Q: What chemical problem does this site pose?

A: It mixes greasy side chains with charges of both signs across helix, strand and loop, so a binder must cover nonpolar surface without stranding polar groups away from water. The target is UPF0102 protein Q8A57_03615 from Gammaproteobacteria, possibly just one domain of it. Every structure here is a model, and every binding outcome is computed rather than measured.

Q: These are the starting sequences.

Target: MIFSIKPKHRKLQNPSAGAMAENRARSWLEKQGLQLLEKNYRTTRGEIDLIMQDGDTLVFVEVRMRQNERFATAAQSIDHRKQQRIISTAQHYLQAQGLWEKIPCRFDAICLQRDTDNGNGYRVEWLQNAFS

Minibinder, 71 residues: EREERRERFVRARLRQFRRELGPVDAEELEEAVREVVERFGRSDLGPLGFQNSRAVLEEVEAYLRERRRRR

What happens to binding if the binder's arginine 19 goes to leucine and arginine 54 to glutamate?

A: Predicted binding weakens. The swaps remove positive charge from helices 1 and 3, but neither the start nor this mutant docks convincingly, so contacts cannot say why.

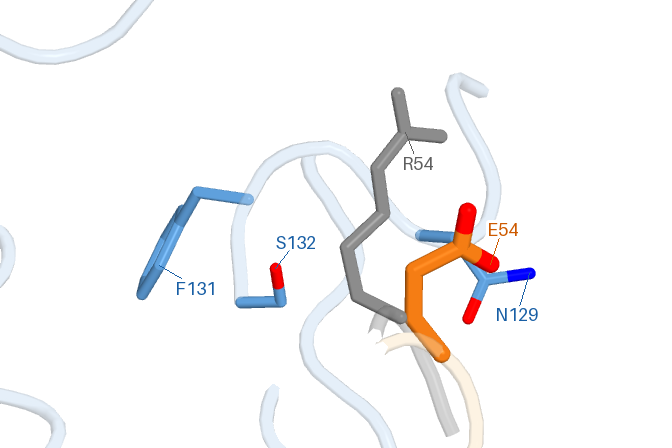
Arginine 54 to glutamate beside target Asn129, Phe131 and Ser132, with the old side chain gray, the new one orange and target residues blue. These views use one predicted model apiece and draw its polar contacts as dashes; a bond that most other predictions lack is treated as absent in the text.

Q: How does proline 47 to isoleucine, with glutamine 51 to valine, fare against the running best?

A: It is predicted to fare worse. The binder's loop gives up a rigid ring and a hydrogen-bonding amide, though with no reliable pose, either loss could be responsible.

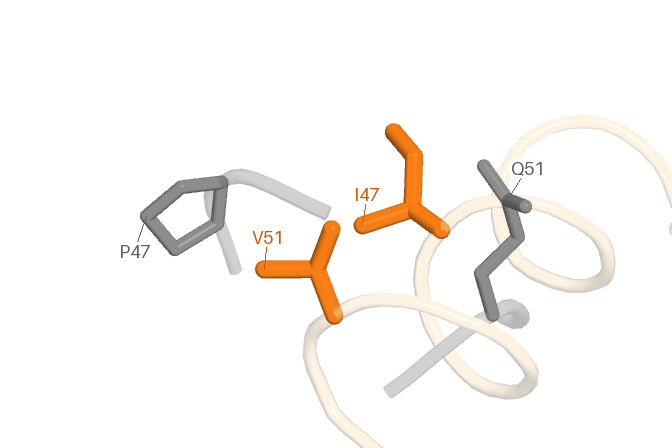
Glutamine 51 to valine and proline 47 to isoleucine, with the old binder overlaid on the new pose and no target residue near enough to draw.

Q: Claim: glutamate 20 to glutamine, with serine 53 to alanine, makes a better binder. Agree?

A: Disagree; it binds worse in the model. Helix 1 loses a charge and helix 3 a hydroxyl, and the docking remains too uncertain to interpret.

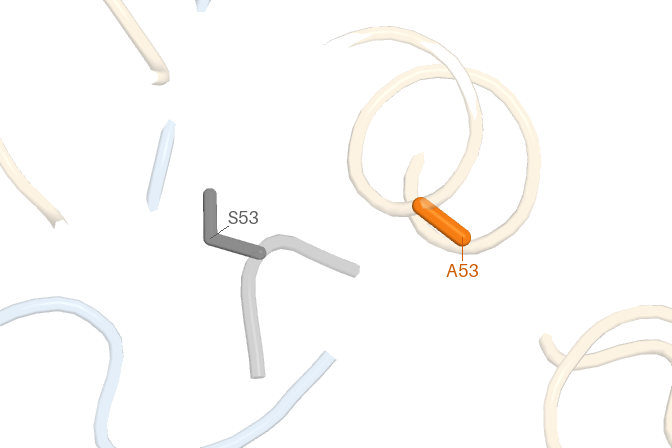
Serine 53 to alanine, with the old binder overlaid on the new pose and no target residue within drawing range.

Q: Is leucine 45 to serine, with serine 53 to alanine, predicted to be better?

A: No, predicted worse. The loop trades a greasy side chain for a small polar one, again without dependable contacts to explain the result.

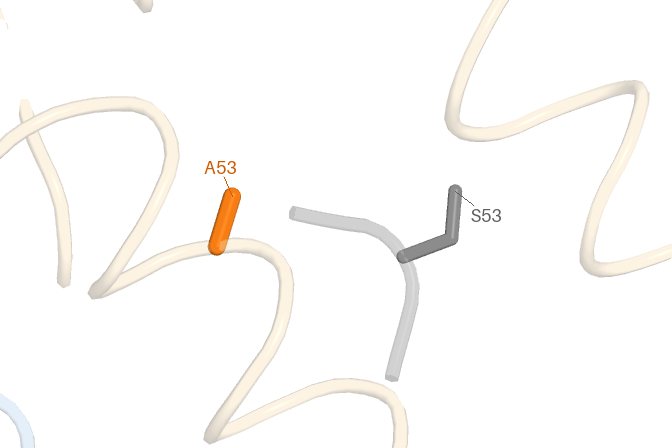
Serine 53 to alanine in this mutant's pose, with the old binder superimposed and no target residue close enough to show.

Q: What happens with arginine 42 to glutamine and arginine 54 to tyrosine?

A: Computed binding gets weaker. The loop and helix 3 each lose a positive charge, and no trustworthy arrangement emerges.

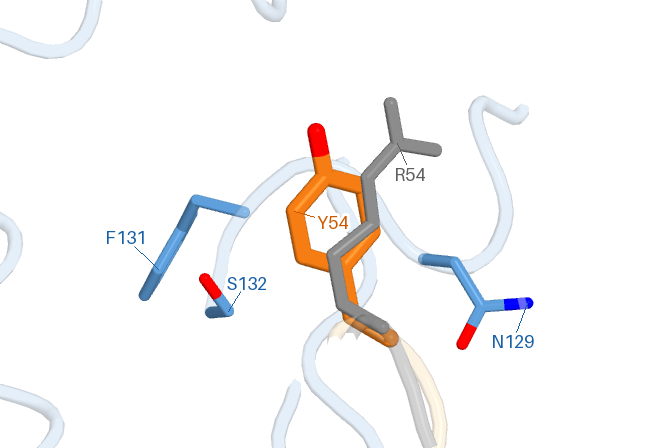
Arginine 54 to tyrosine beside target Asn129, Phe131 and Ser132.

Q: How does alanine 12 to tyrosine, with arginine 15 to lysine, fare?

A: About equally, by prediction. Helix 1 gains a ring and keeps its charge, but the placement is still unresolved, so the start remains the running best.

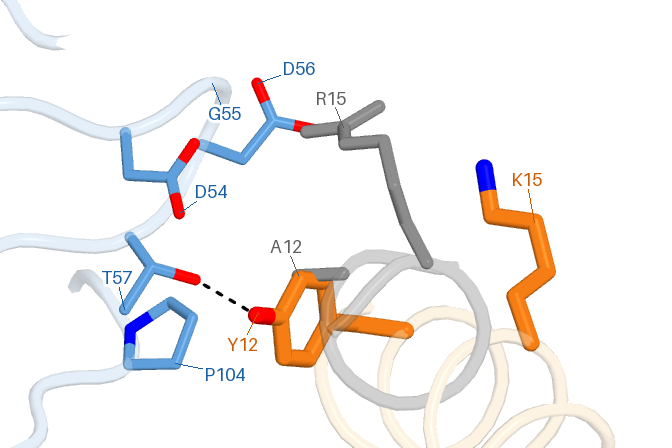
Alanine 12 to tyrosine and arginine 15 to lysine near target Asp54, Asp56, Thr57 and Pro104.

Q: Claim: arginine 5 to serine, with asparagine 52 to aspartate, improves binding. Agree?

A: Disagree; it is expected to bind worse. These swaps, in helix 1 and the loop, make the binder more negative, but there is no firm pose in which to judge that.

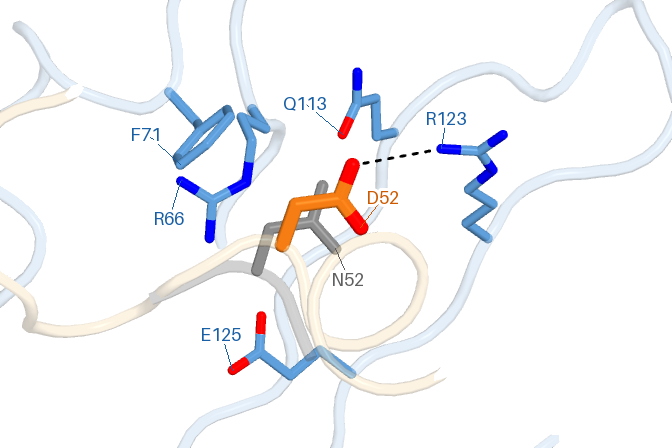
Asparagine 52 to aspartate near target Arg66, Phe71 and Arg123, with the old binder overlaid on the new pose.

Q: Is arginine 13 to tyrosine, with arginine 54 to lysine, predicted to be better?

A: Yes, predicted better, and both swaps carry forward. A credible pose now appears. The binder's Tyr13 rests against target Pro104, while its Lys54 hydrogen-bonds to the backbone of target Asn129 and lies along that residue, Phe131 and Ser132. Aromatic rings pair well with proline, and lysine offers a nonpolar stem with a donor tip, so either swap could help.

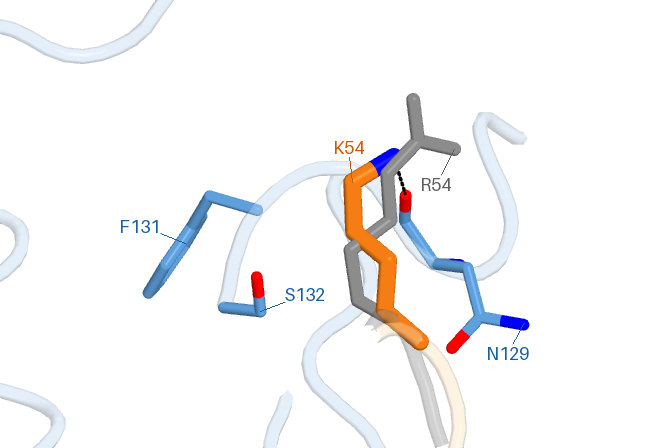
Arginine 54 to lysine beside target Asn129, Phe131 and Ser132.

Q: What happens with arginine 5 to glutamate and leucine 48 to isoleucine?

A: Predicted binding is roughly unchanged, so neither is kept. Binder position 5 switches its salt bridge from target Glu101 to Lys102. The binder's Leu48 touches target Ile87, Gln91, Trp100 and Phe107, whereas isoleucine, branching nearer the backbone, reaches only Phe107. Binder Pro47 also loses its backbone hydrogen bond to target Gln91. The contacts don't explain why these losses cost so little.

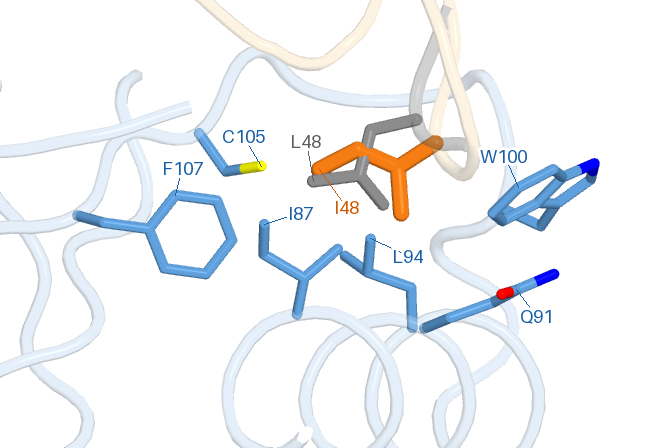
Leucine 48 to isoleucine among target Ile87, Gln91, Trp100 and Phe107.

Q: How does arginine 19 to isoleucine, with lysine 54 to valine, fare?

A: Far worse in the prediction, and the pose becomes unreliable. In the running best, binder Arg19 forms a salt bridge with target Asp54, despite the like charge of target Arg106 nearby. Isoleucine cannot make that bridge, and valine lacks Lys54's reach and its donor for target Asn129. Either loss may matter.

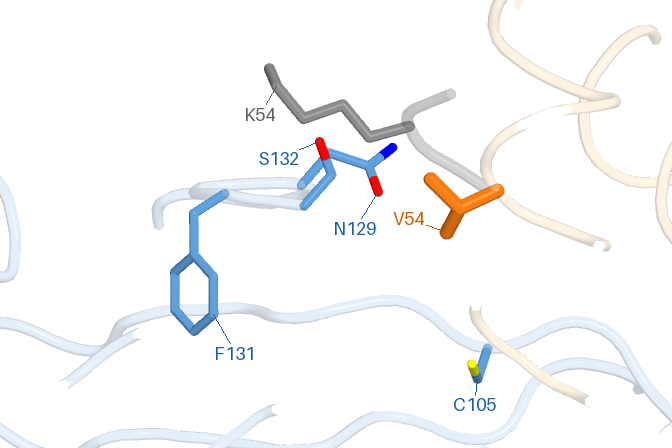
Lysine 54 to valine near target Cys105, Asn129, Phe131 and Ser132, with the mutant overlaid on the earlier design's pose.

Q: Claim: glutamine 51 to arginine, with serine 53 to alanine, binds better. Agree?

A: Disagree; it is modelled as about equal and is not adopted. The binder's Gln51 hydrogen-bonds to the backbone of target Leu99, Glu101 and Ile103. Arginine instead bonds to the backbone of target Trp100 and forms a salt bridge with Glu101. Binder Ala53 drops serine's side-chain bond to target Cys105 but keeps the backbone pairing. Elsewhere, binder Arg5 and Arg8 gain contacts with target Glu101, while binder Pro47 leaves target Ile87 and Gln91. Gains and losses may cancel.

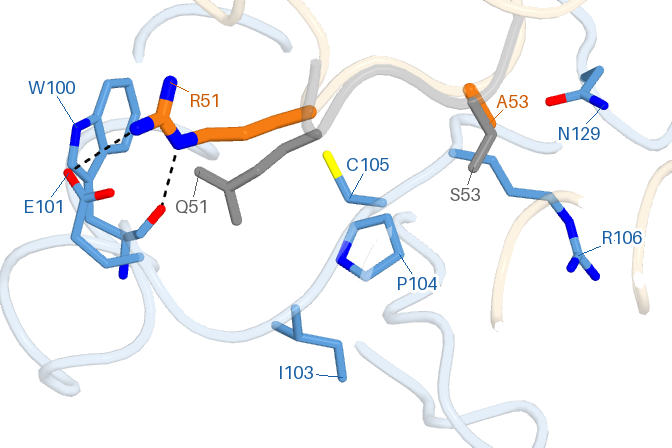
Glutamine 51 to arginine and serine 53 to alanine near target Trp100, Glu101, Cys105 and Arg106.

Q: Is arginine 8 to aspartate, with phenylalanine 9 to tyrosine, predicted to be better?

A: No, predicted worse, with no secure docking. The binder's Arg8 donates a hydrogen bond to the backbone of target Lys102, which aspartate cannot do. Its Phe9 nestles against the target loop from Glu101 to Pro104, where an added hydroxyl might fit poorly.

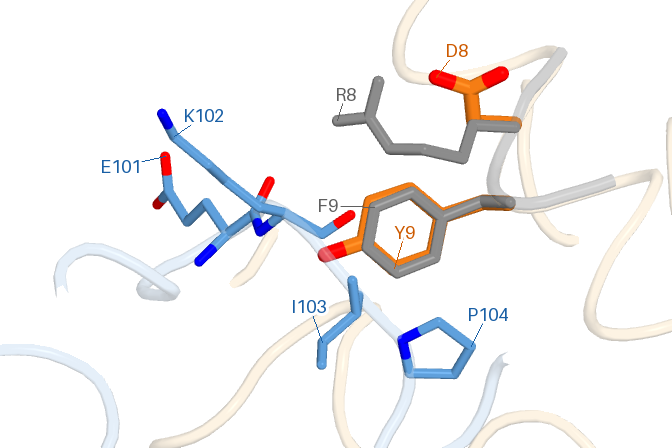
Phenylalanine 9 to tyrosine and arginine 8 to aspartate beside target Glu101, Lys102, Ile103 and Pro104.

Q: What happens with glutamate 20 to glutamine and serine 43 to glutamate?

A: Predicted binding improves, and this mutant becomes the running best. Binder position 20 hydrogen-bonds to target Asn129 as either acid or amide, and loop position 43 has no lasting target contact either way. The contacts leave the gain unexplained.

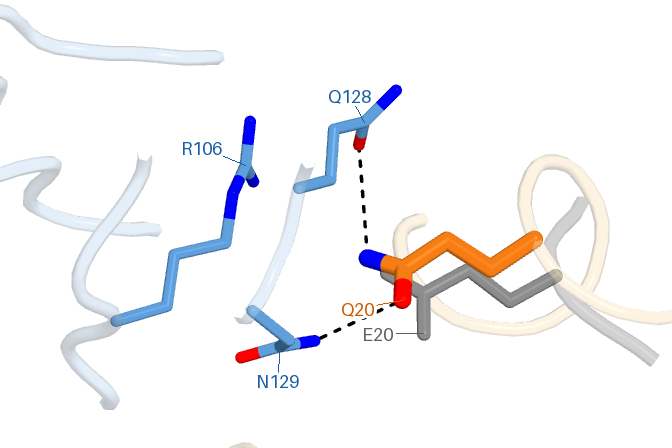
Glutamate 20 to glutamine near target Arg106, Gln128 and Asn129.

Q: How does tyrosine 13 to valine, with arginine 19 to lysine, fare?

A: It is predicted to fare far worse, and the pose is no longer dependable. Valine removes the ring that covers target Pro104. Lysine keeps the charge but may pair less well with target Asp54 than arginine does. The swaps cannot be judged separately.

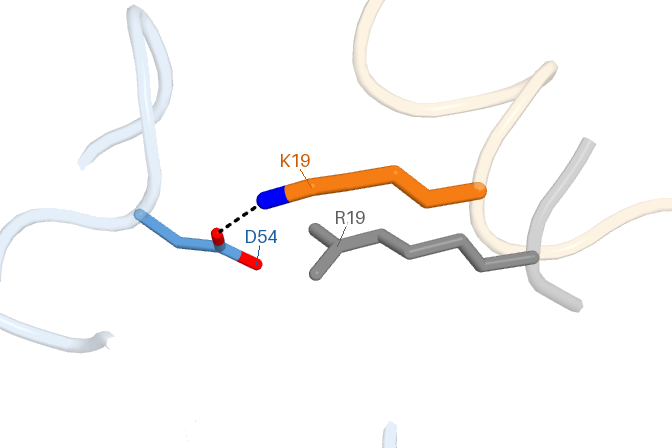
Arginine 19 to lysine near target Asp54.

Q: Claim: serine 53 to alanine, with lysine 54 to arginine, binds better. Agree?

A: Disagree; computed binding is worse. Binder Arg54 keeps lysine's contacts with target Asn129, Phe131 and Ser132, while binder Ala53 lacks serine's side-chain bond to target Cys105. That loss or arginine's bulkier tip could matter, but the contacts don't settle it.

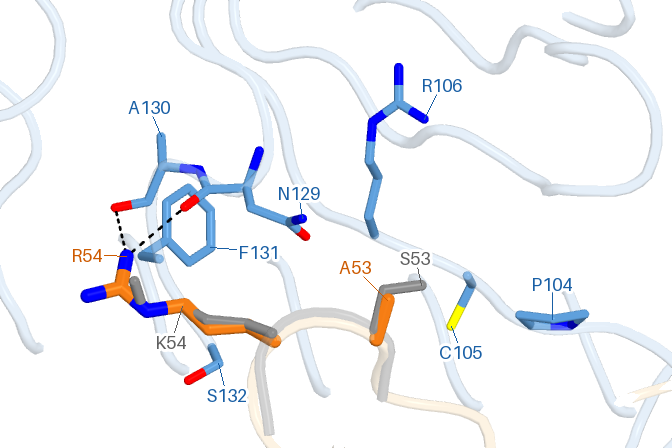
Lysine 54 to arginine and serine 53 to alanine near target Cys105, Arg106, Asn129 and Phe131.

Q: Is glutamate 7 to arginine, with serine 53 to alanine, predicted to be better?

A: Yes, predicted far better, and both swaps stay. Binder position 7 has no persistent target contact before or after. Binder Ala53 again gives up the side-chain bond while keeping its backbone pairing with target Cys105 and its packing against Arg106.

Helix 1's contacts shift, however. Binder Tyr13 gains a hydrogen bond to the backbone of target Cys105, and binder Arg5 to that of Glu101. Binder Gln16 moves from target Asn129 to Thr57, and binder Arg8 and Arg19 release target Lys102 and Asp54. The helix may be seated better, but alanine 53 also appears in equal and worse mutants, and neither swap is tested alone.

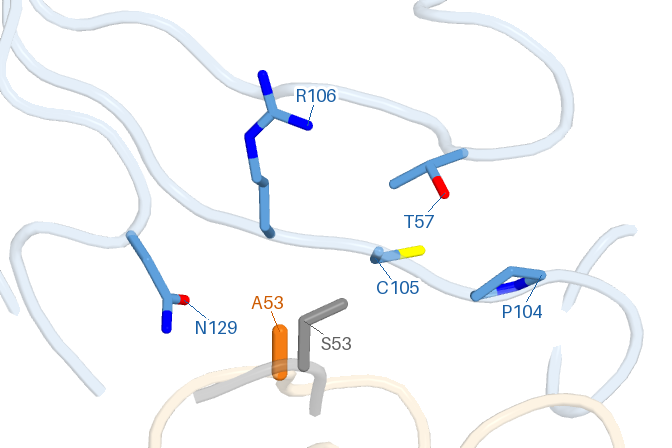
Serine 53 to alanine near target Thr57, Pro104, Cys105, Arg106 and Asn129.

Q: Which design is best overall?

A: That one, with a confidently modelled interface and far better predicted binding than the start. It carries Arg7, Tyr13, Gln20, Glu43, Ala53 and Lys54.

Final sequence: EREERRRRFVRAYLRQFRRQLGPVDAEELEEAVREVVERFGREDLGPLGFQNAKAVLEEVEAYLRERRRRR

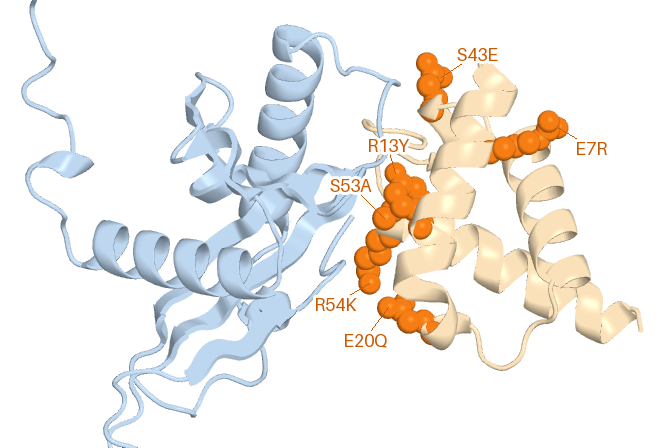
The final complex, with the target pale blue, the binder pale orange and side chains that differ from the start as orange spheres.

Q: What does this target want from a binder?

A: The predictions favor aromatic cover for the target's loop and strand: binder Phe9 and Tyr13 around target Pro104, and binder Phe17 against target Arg106, Gln128 and Asn129. In the binder's loop, nonpolar Pro47 meets target Ile87, and Leu48 reaches the greasy patch including target Trp100 and Phe107, though a mutant with isoleucine there holds level.

They also favor satisfying the target's exposed backbone. That means a long donor side chain at binder position 51, a small residue at 53 pairing with target Cys105, and lysine at 54 lying along target Asn129 to Ser132. Around this core, binder Gln16 hydrogen-bonds to target Thr57 and Arg106, while binder Arg15 and Arg42 form salt bridges with target Asp56 and Glu101.

Because every swap comes paired, the cautions apply to combinations. Once the binder is docked, the largest predicted losses come from replacing its Arg19 while putting valine at 13 or 54. Aspartate at 8 with tyrosine at 9 is also disfavored, as is arginine at 54 beside alanine at 53.